# A nanobody interface with a Tsi6 family immunity protein

The starting design was a 121-residue nanobody (VHH) modelled against a Tsi6 family immunity protein from Capnocytophaga.

Target sequence: MYIPLERNLTRKYFRELLARAIELTEKEIEATPSLLIYKSILNQLYDINKRVVEEGRTFSNEEAHQRYTIGTIAIRYFDGYEGFEYADILTDISYGISKYSNIPES

Starting nanobody: QVQLVESGGGLVQAGGSLRLSCAASGYIDSIRVMGWFRQAPGKEREGVAAMDRDGILALYADSVKGRFTISRDKGKNTVYLQMDSLKPEDTATYYCAAFISPSSSRPEFHWGQGTQVTVSS

Folding the sequences together gives this model.
Amino acid sequence: MYIPLERNLTRKYFRELLARAIELTEKEIEATPSLLIYKSILNQLYDINKRVVEEGRTFSNEEAHQRYTIGTIAIRYFDGYEGFEYADILTDISYGISKYSNIPES
Amino acid sequence: QVQLVESGGGLVQAGGSLRLSCAASGYIDSIRVMGWFRQAPGKEREGVAAMDRDGILALYADSVKGRFTISRDKGKNTVYLQMDSLKPEDTATYYCAAFISPSSSRPEFHWGQGTQVTVSS
Repeated sequence: MYIPLERNLTRKYFRELLARAIELTEKEIEATPSLLIYKSILNQLYDINKRVVEEGRTFSNEEAHQRYTIGTIAIRYFDGYEGFEYADILTDISYGISKYSNIPES
Repeated sequence: QVQLVESGGGLVQAGGSLRLSCAASGYIDSIRVMGWFRQAPGKEREGVAAMDRDGILALYADSVKGRFTISRDKGKNTVYLQMDSLKPEDTATYYCAAFISPSSSRPEFHWGQGTQVTVSS
């Protein structure tokens, strides 16, 4: 069951959400390979995993929003879909980028 | 139902420009995103550009960034693709596409019939 990141603000849960988002996005690309929206999301999710999780790079809120647009995509491209867990997960990841290095592991 | 009508394709020399148009009609309130795909013979269809209904965020394929611009008319469901610095590899059938929100948890695609763009060297 999905819960919002702010209810379990830990590095472990952030990585779980990130992995889930990657899995869901890969599934969408497999179904429709040419779709720019999911290709853009997947490239950003991979970059987040590399820079934030693997390399431990710290982003300010402003730097995160300049580099990553997945939260904006979730709002602008998926707005109005009630209960759309995928879009909520993207928004959570966007929120967590600048917090990851300063929150507990679990 | 949503109907998408493309126009503006044609033959142009390398380095030239073309502007594609796509007008949406029918049940247009369900459209969240409009964009362009292209397909050359023997190749997979690829996304070229997309834009949300309010024109806040545009997405582009890496191969066209800096050369192509997606835009839209205020208050109309028409999107445009301005194609500058055209190359022979841009030769393809260009399809308008729309993401439709049918109150489900997942967008659905709707496609136009396509317009041919041919770039000669």

The nanobody's CDR2 loop lay along the target helix bearing Arg76 and Tyr77, while CDR1 reached Tyr77 and the neighbouring loop at Tyr81. Its framework met target Ser34 and Leu35, and CDR3 spanned target Glu28, Leu35, Ile37, Phe78 and Tyr81. Numbering is sequential along each chain and follows no antibody scheme. All structures and binding outcomes here came from computation, not experiment.

## CDR3 and its neighbouring loops

The first variant, F99H, replaced a CDR3 phenylalanine that rested against target Ile37. Predicted binding was far weaker than for the starting design, and no reliable pose emerged. Histidine is smaller and more polar, and probably suited this hydrophobic patch poorly.

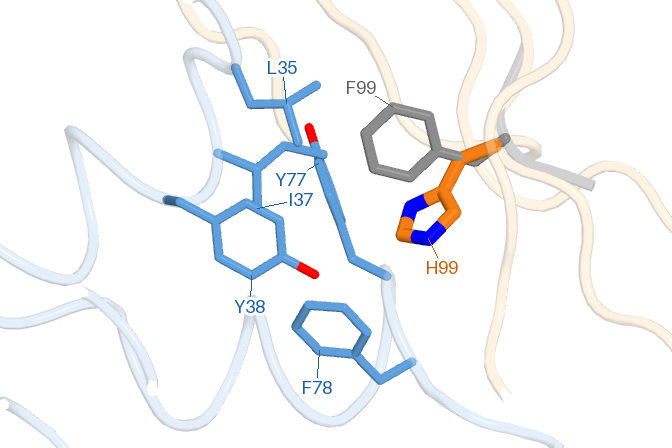
F99H near target Leu35, Ile37 and Phe78, with the old side chain gray, the new one orange and target residues blue. These views use one predicted model apiece and draw its polar contacts as dashes; only those that persist from model to model count as bonds in the text.

D52A+I100M altered CDR2 Asp52, which lay against target Arg76 and Tyr77, and CDR3 Ile100, which grazed target Tyr81. The pair weakened predicted binding and left the placement of the nanobody uncertain. Removing a negative charge beside an arginine may have contributed, but neither change was tested alone.

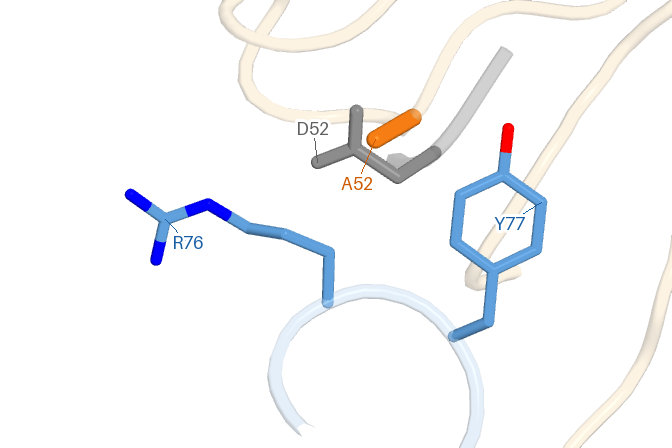
D52A beside target Arg76 and Tyr77.

In R32E+V33L+I56N+P107M, the original CDR1 residues Arg32 and Val33 contacted target Tyr81 and Tyr77, respectively. CDR2 Ile56 met target Arg76, and CDR3 Pro107 met target Phe78 and Tyr81. Predicted binding was much weaker. Without a dependable model of the complex, the loss could not be traced to any one loop.

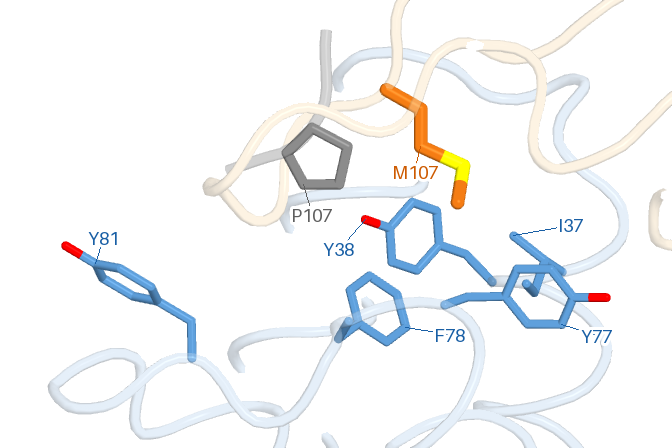
P107M among target Tyr38, Phe78 and Tyr81.

R106N changed the CDR3 arginine that formed a salt bridge with Glu28 on a target helix. This made predicted binding far weaker, with no trustworthy pose. Asparagine has neither the charge nor the reach of arginine, suggesting that the bridge helped anchor the loop.

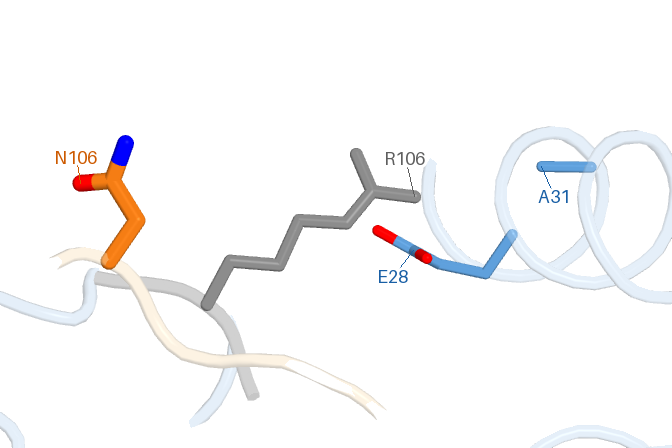
R106N laid onto the earlier design's pose, near target Glu28 and Ala31.

R32V+A50F+F99V+S101A involved binder Arg32 and Ser101, both against target Tyr81, Ala50, whose backbone hydrogen-bonded to target Tyr77, and Phe99, against target Ile37. Much weaker predicted binding followed, so the starting design was retained. The complex could not be modelled with confidence. Crowding at position 50 or loss of the ring at 99 were plausible but unseparated causes.

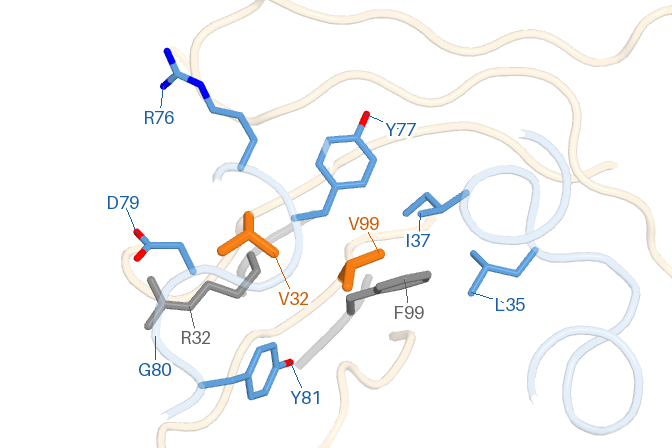
R32V and F99V with target Leu35, Ile37, Tyr77 and Tyr81.

## The target surface from Tyr77 to Phe84

S103R replaced a CDR3 serine that had no consistent target contact. Predicted binding was stronger, and this became the best design so far. Arg103 only brushed target Phe84, while binder Leu59 gained packing against target Leu36. Binder Arg45 lost its backbone hydrogen bond to target Ser34, and Pro107 its packing against target Phe78 and Tyr81. These mixed shifts did not readily explain the gain.

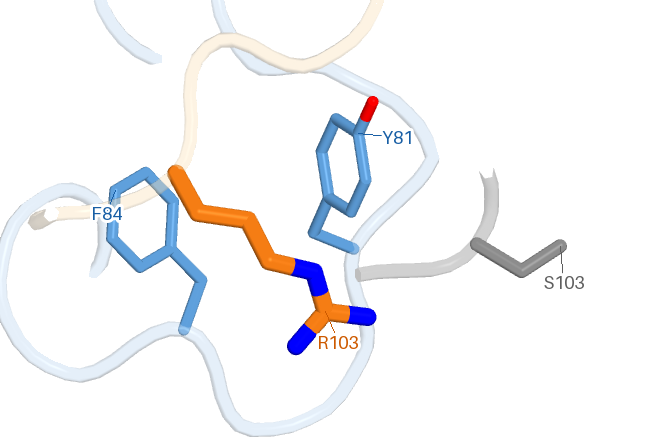
S103R near target Tyr81 and Phe84, with the old binder laid onto the new pose.

V33A+R53S+S101V+P102T was built on that design. Binder Val33 lay against target Tyr77 and Pro102 skimmed target Phe78, whereas Arg53 in CDR2 and, by now, Ser101 in CDR3 had no stable partner. The combination strengthened predicted binding, and all four changes were carried forward.

Val101 settled against target Phe78 and Tyr81, Ala33 still met Tyr77, Thr102 lightly touched Gly80 and Tyr81, and Ser53 remained unengaged. Target Tyr77 also gained packing from binder Arg32 and Phe99 and a hydrogen bond from the Asp52 backbone, although target Arg76 lost a salt bridge with Asp52 and packing with Asp54. Valine's nonpolar branches plausibly suited the aromatic rings, but its contribution was not isolated.

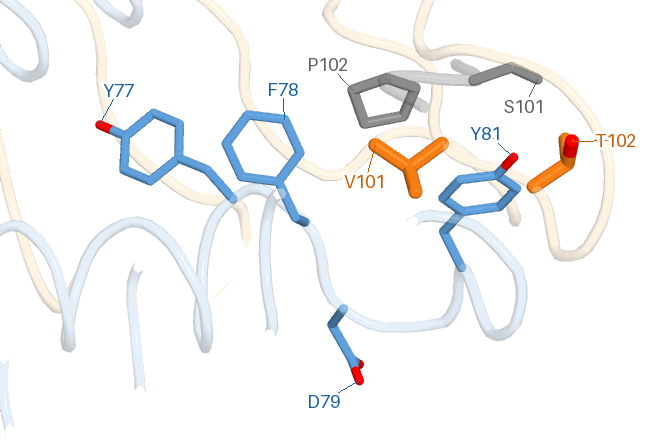
S101V and P102T beside target Tyr77, Phe78, Asp79 and Tyr81.

A58T enlarged a CDR2 alanine in marginal contact with target Tyr77. Relative to the best design so far, predicted binding was weaker. Thr58 made no lasting target contact, and its branched side chain may have disturbed the local backbone.

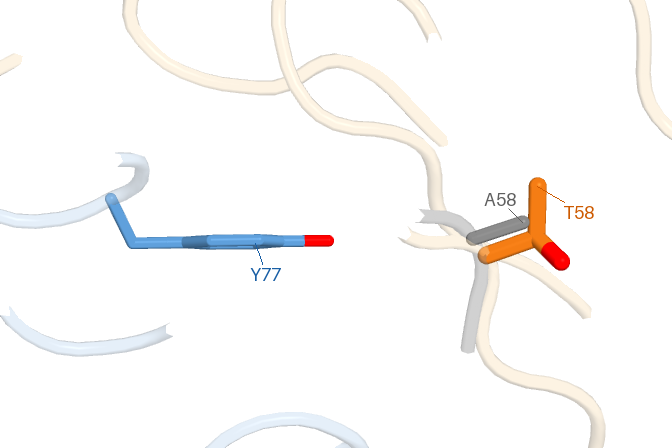
A58T next to target Tyr77.

## The Leu35 patch

F109L exchanged the CDR3 phenylalanine resting on target Leu35 for a smaller hydrophobic residue. Stronger predicted binding made this the best design so far. Leu109 kept the Leu35 contact. Elsewhere, binder Arg32 gained a salt bridge with target Asp79, and Pro107 lost packing against target Phe84. Leucine may have preserved the hydrophobic fit while letting the nanobody settle differently.

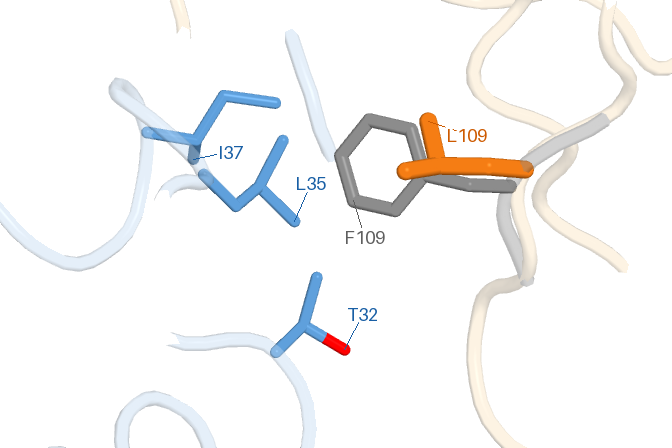
F109L with target Thr32, Leu35 and Ile37.

## Around the Arg76 helix

R32L+M51E+D54S+S105I spanned all three binder loops. Arg32 lay against target Tyr77 and held Asp79 through a salt bridge and a hydrogen bond to its backbone. Asp54 paired with target Arg76, while Met51 and Ser105 grazed target Tyr77 and Tyr81, respectively. Predicted binding became far weaker.

Leu32 kept only the Tyr77 packing, and Glu51 and Ser54 made glancing contacts. Ile105 gained packing with target Glu28, Phe84 and Tyr86 and a backbone hydrogen bond to Tyr38, but binder Phe99 and Val101 no longer pressed against target Phe78. The losses, notably the salt bridges, probably outweighed the added contacts.

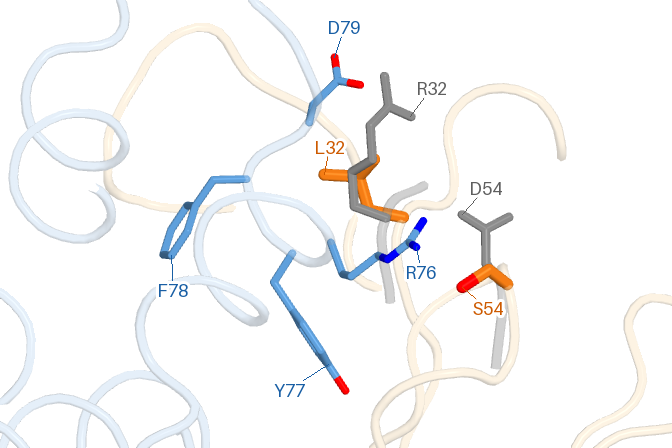
R32L and D54S near target Arg76, Tyr77 and Asp79.

A58T was then tried in the Leu109 background, where Ala58 still brushed target Tyr77. Again predicted binding was weaker. Thr58 found no steady partner, and the binder lost the Arg32 salt bridge to target Asp79, the Asp52 backbone bond to Tyr77 and the Leu57 packing on Thr72. Both attempts suggested that threonine unsettled CDR2.

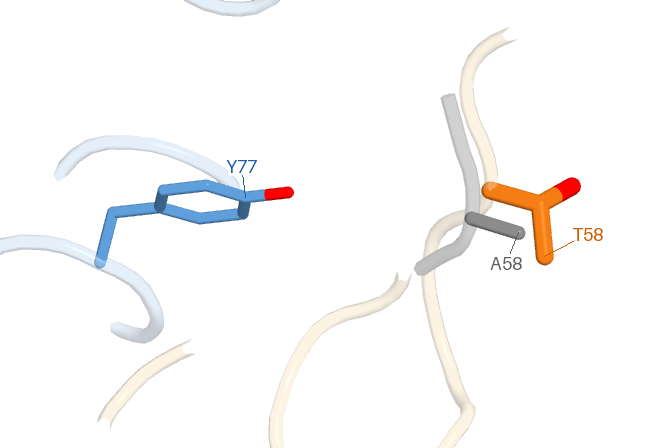
A58T and target Tyr77.

I56D+S104G changed CDR2 Ile56, which leaned on target Arg76, and CDR3 Ser104, which just reached target Gly83. The result was weaker predicted binding, even though Asp56 kept the packing and added a salt bridge to Arg76. Gly104 had no stable contact, and binder Arg103 lost a backbone-to-backbone hydrogen bond with target Glu82. Glycine may have loosened CDR3, although the aspartate could also have been responsible.

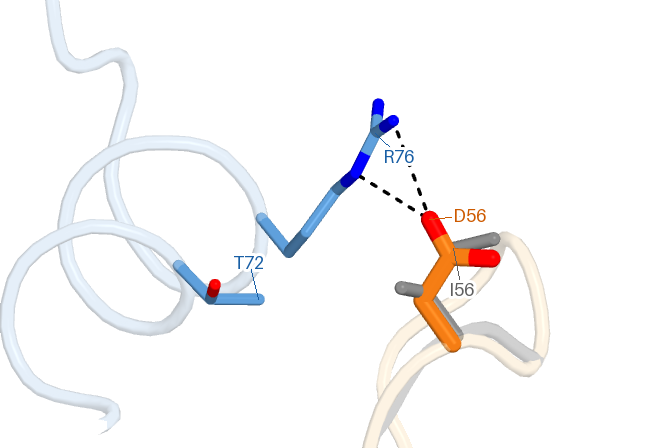
I56D beside target Thr72 and Arg76.

M51V+S104A altered two peripheral residues, CDR2 Met51 at the edge of target Tyr77 and CDR3 Ser104 at the edge of target Gly83. Predicted binding was stronger, and both changes were kept. Val51 grazed Tyr77 and Ala104 grazed target Tyr81, while binder Leu57 lost its packing on Tyr77. The contacts offered no clear explanation.

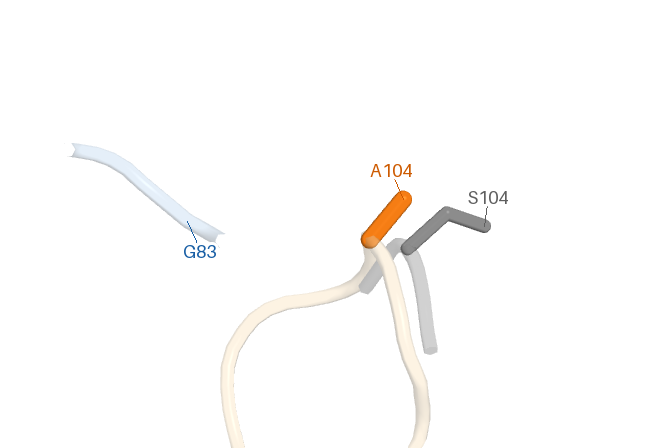
S104A near target Gly83.

In D29S+D52E+I56D+R106P, the original CDR1 Asp29 had no regular partner. Binder Asp52 and Ile56 lay against target Arg76, Asp52 also engaged Tyr77, and Arg106 formed a salt bridge to target Glu28 and a hydrogen bond to Thr32. This variant had much weaker predicted binding.

Glu52 gained a salt bridge to Arg76, but Asp56 scarcely reached that residue, Ser29 stayed free and Pro106 met target Tyr81 instead of Glu28. The bridges from binder Arg32 to target Asp79 and from Asp54 to Arg76 also disappeared. Losing Arg106 was a likely contributor, given the earlier result with R106N.

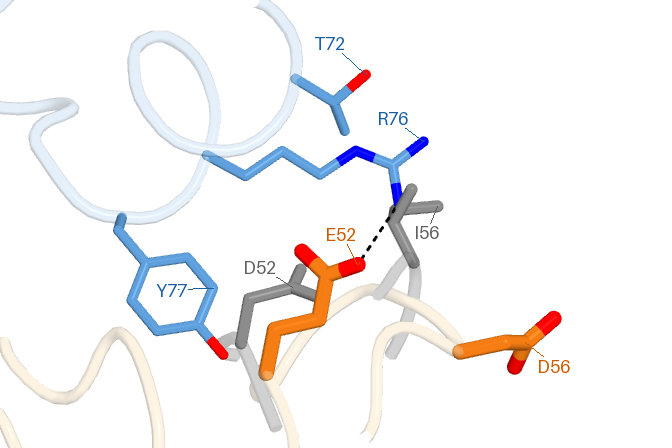
D52E and I56D with target Thr72, Arg76 and Tyr77.

R32S+I56V+L57W+P107M replaced binder Arg32 at target Tyr77 and Asp79, Ile56 at Arg76, and Pro107, which was back against Phe78 and Tyr81. The fourth residue, CDR2 Leu57, rested on target Thr69, Thr72 and Ile73, its backbone bonded to Tyr77. Predicted binding was far weaker, and no convincing pose was found. Tryptophan may have been too bulky against the helix, although the other changes could equally have mattered.

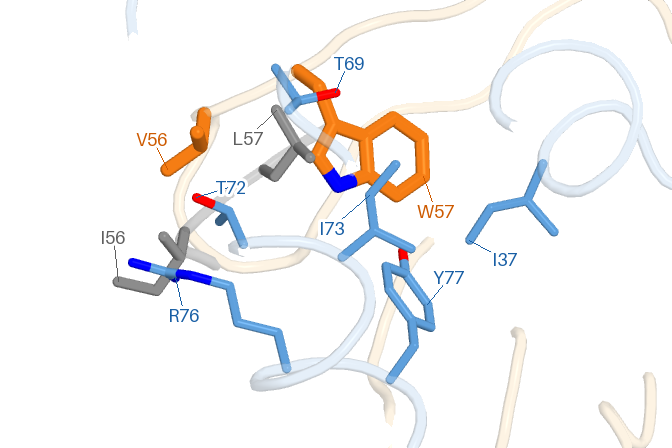
L57W and I56V near target Thr69, Thr72, Ile73 and Arg76.

I56T placed a smaller, more polar side chain where CDR2 Ile56 met target Arg76. Predicted binding was essentially unchanged, and isoleucine was retained. Thr56 preserved the packing, and binder Leu59 gained contact with target Ser40. A similarly branched side chain apparently sufficed here.

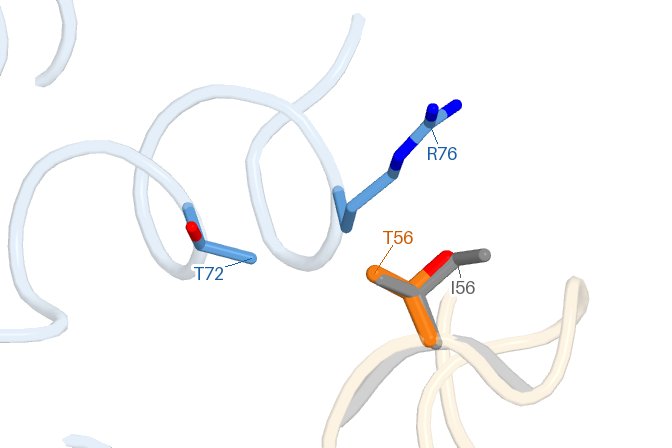
I56T beside target Thr72 and Arg76.

## The interface as a whole

The best design overall carried V33A+M51V+R53S+S101V+P102T+S103R+S104A+F109L. Its predicted binding was far stronger than that of the starting design, and its interface was modelled with confidence.

Final nanobody: QVQLVESGGGLVQAGGSLRLSCAASGYIDSIRAMGWFRQAPGKEREGVAAVDSDGILALYADSVKGRFTISRDKGKNTVYLQMDSLKPEDTATYYCAAFIVTRASRPELHWGQGTQVTVSS

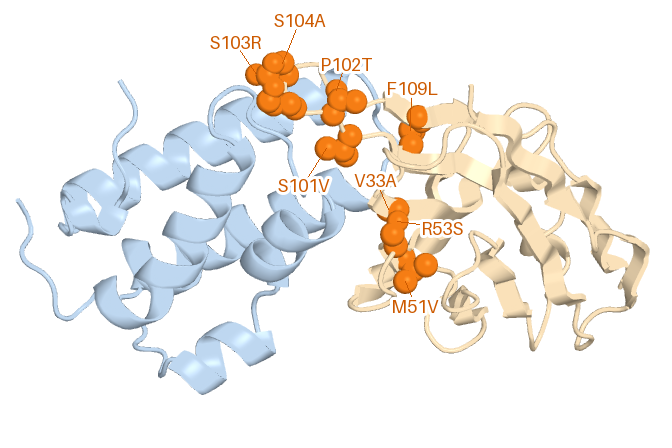
The final complex, with the target pale blue, the binder pale orange and side chains that differ from the start as orange spheres.

The predictions favored a hydrophobic centre bordered by complementary charges. At the centre, binder Phe99 covered target Leu35, Ile37 and Phe78, Val101 and Pro107 met Phe78 and Tyr81, and leucine was preferred to phenylalanine at binder position 109 against Leu35. Binder Leu57 and Leu59 supplied aliphatic packing on the target helices, while the framework backbone at Arg45 and Gly47 hydrogen-bonded to target Ser34.

Among the charges, the clearest case was for binder Arg106 opposite target Glu28. Arginine was also favored at 103, where it eventually paired with target Glu82. Binder Arg32 opposite Asp79, and Asp52 and Asp54 beside Arg76, appeared worth keeping, although they were changed only in combinations. Position 56 accepted isoleucine or threonine.

The predictions argued against histidine at binder position 99, threonine at 58 and removal of the arginine at 106. Nor did they reward any combination that added acidic residues to CDR2, even when a new salt bridge formed.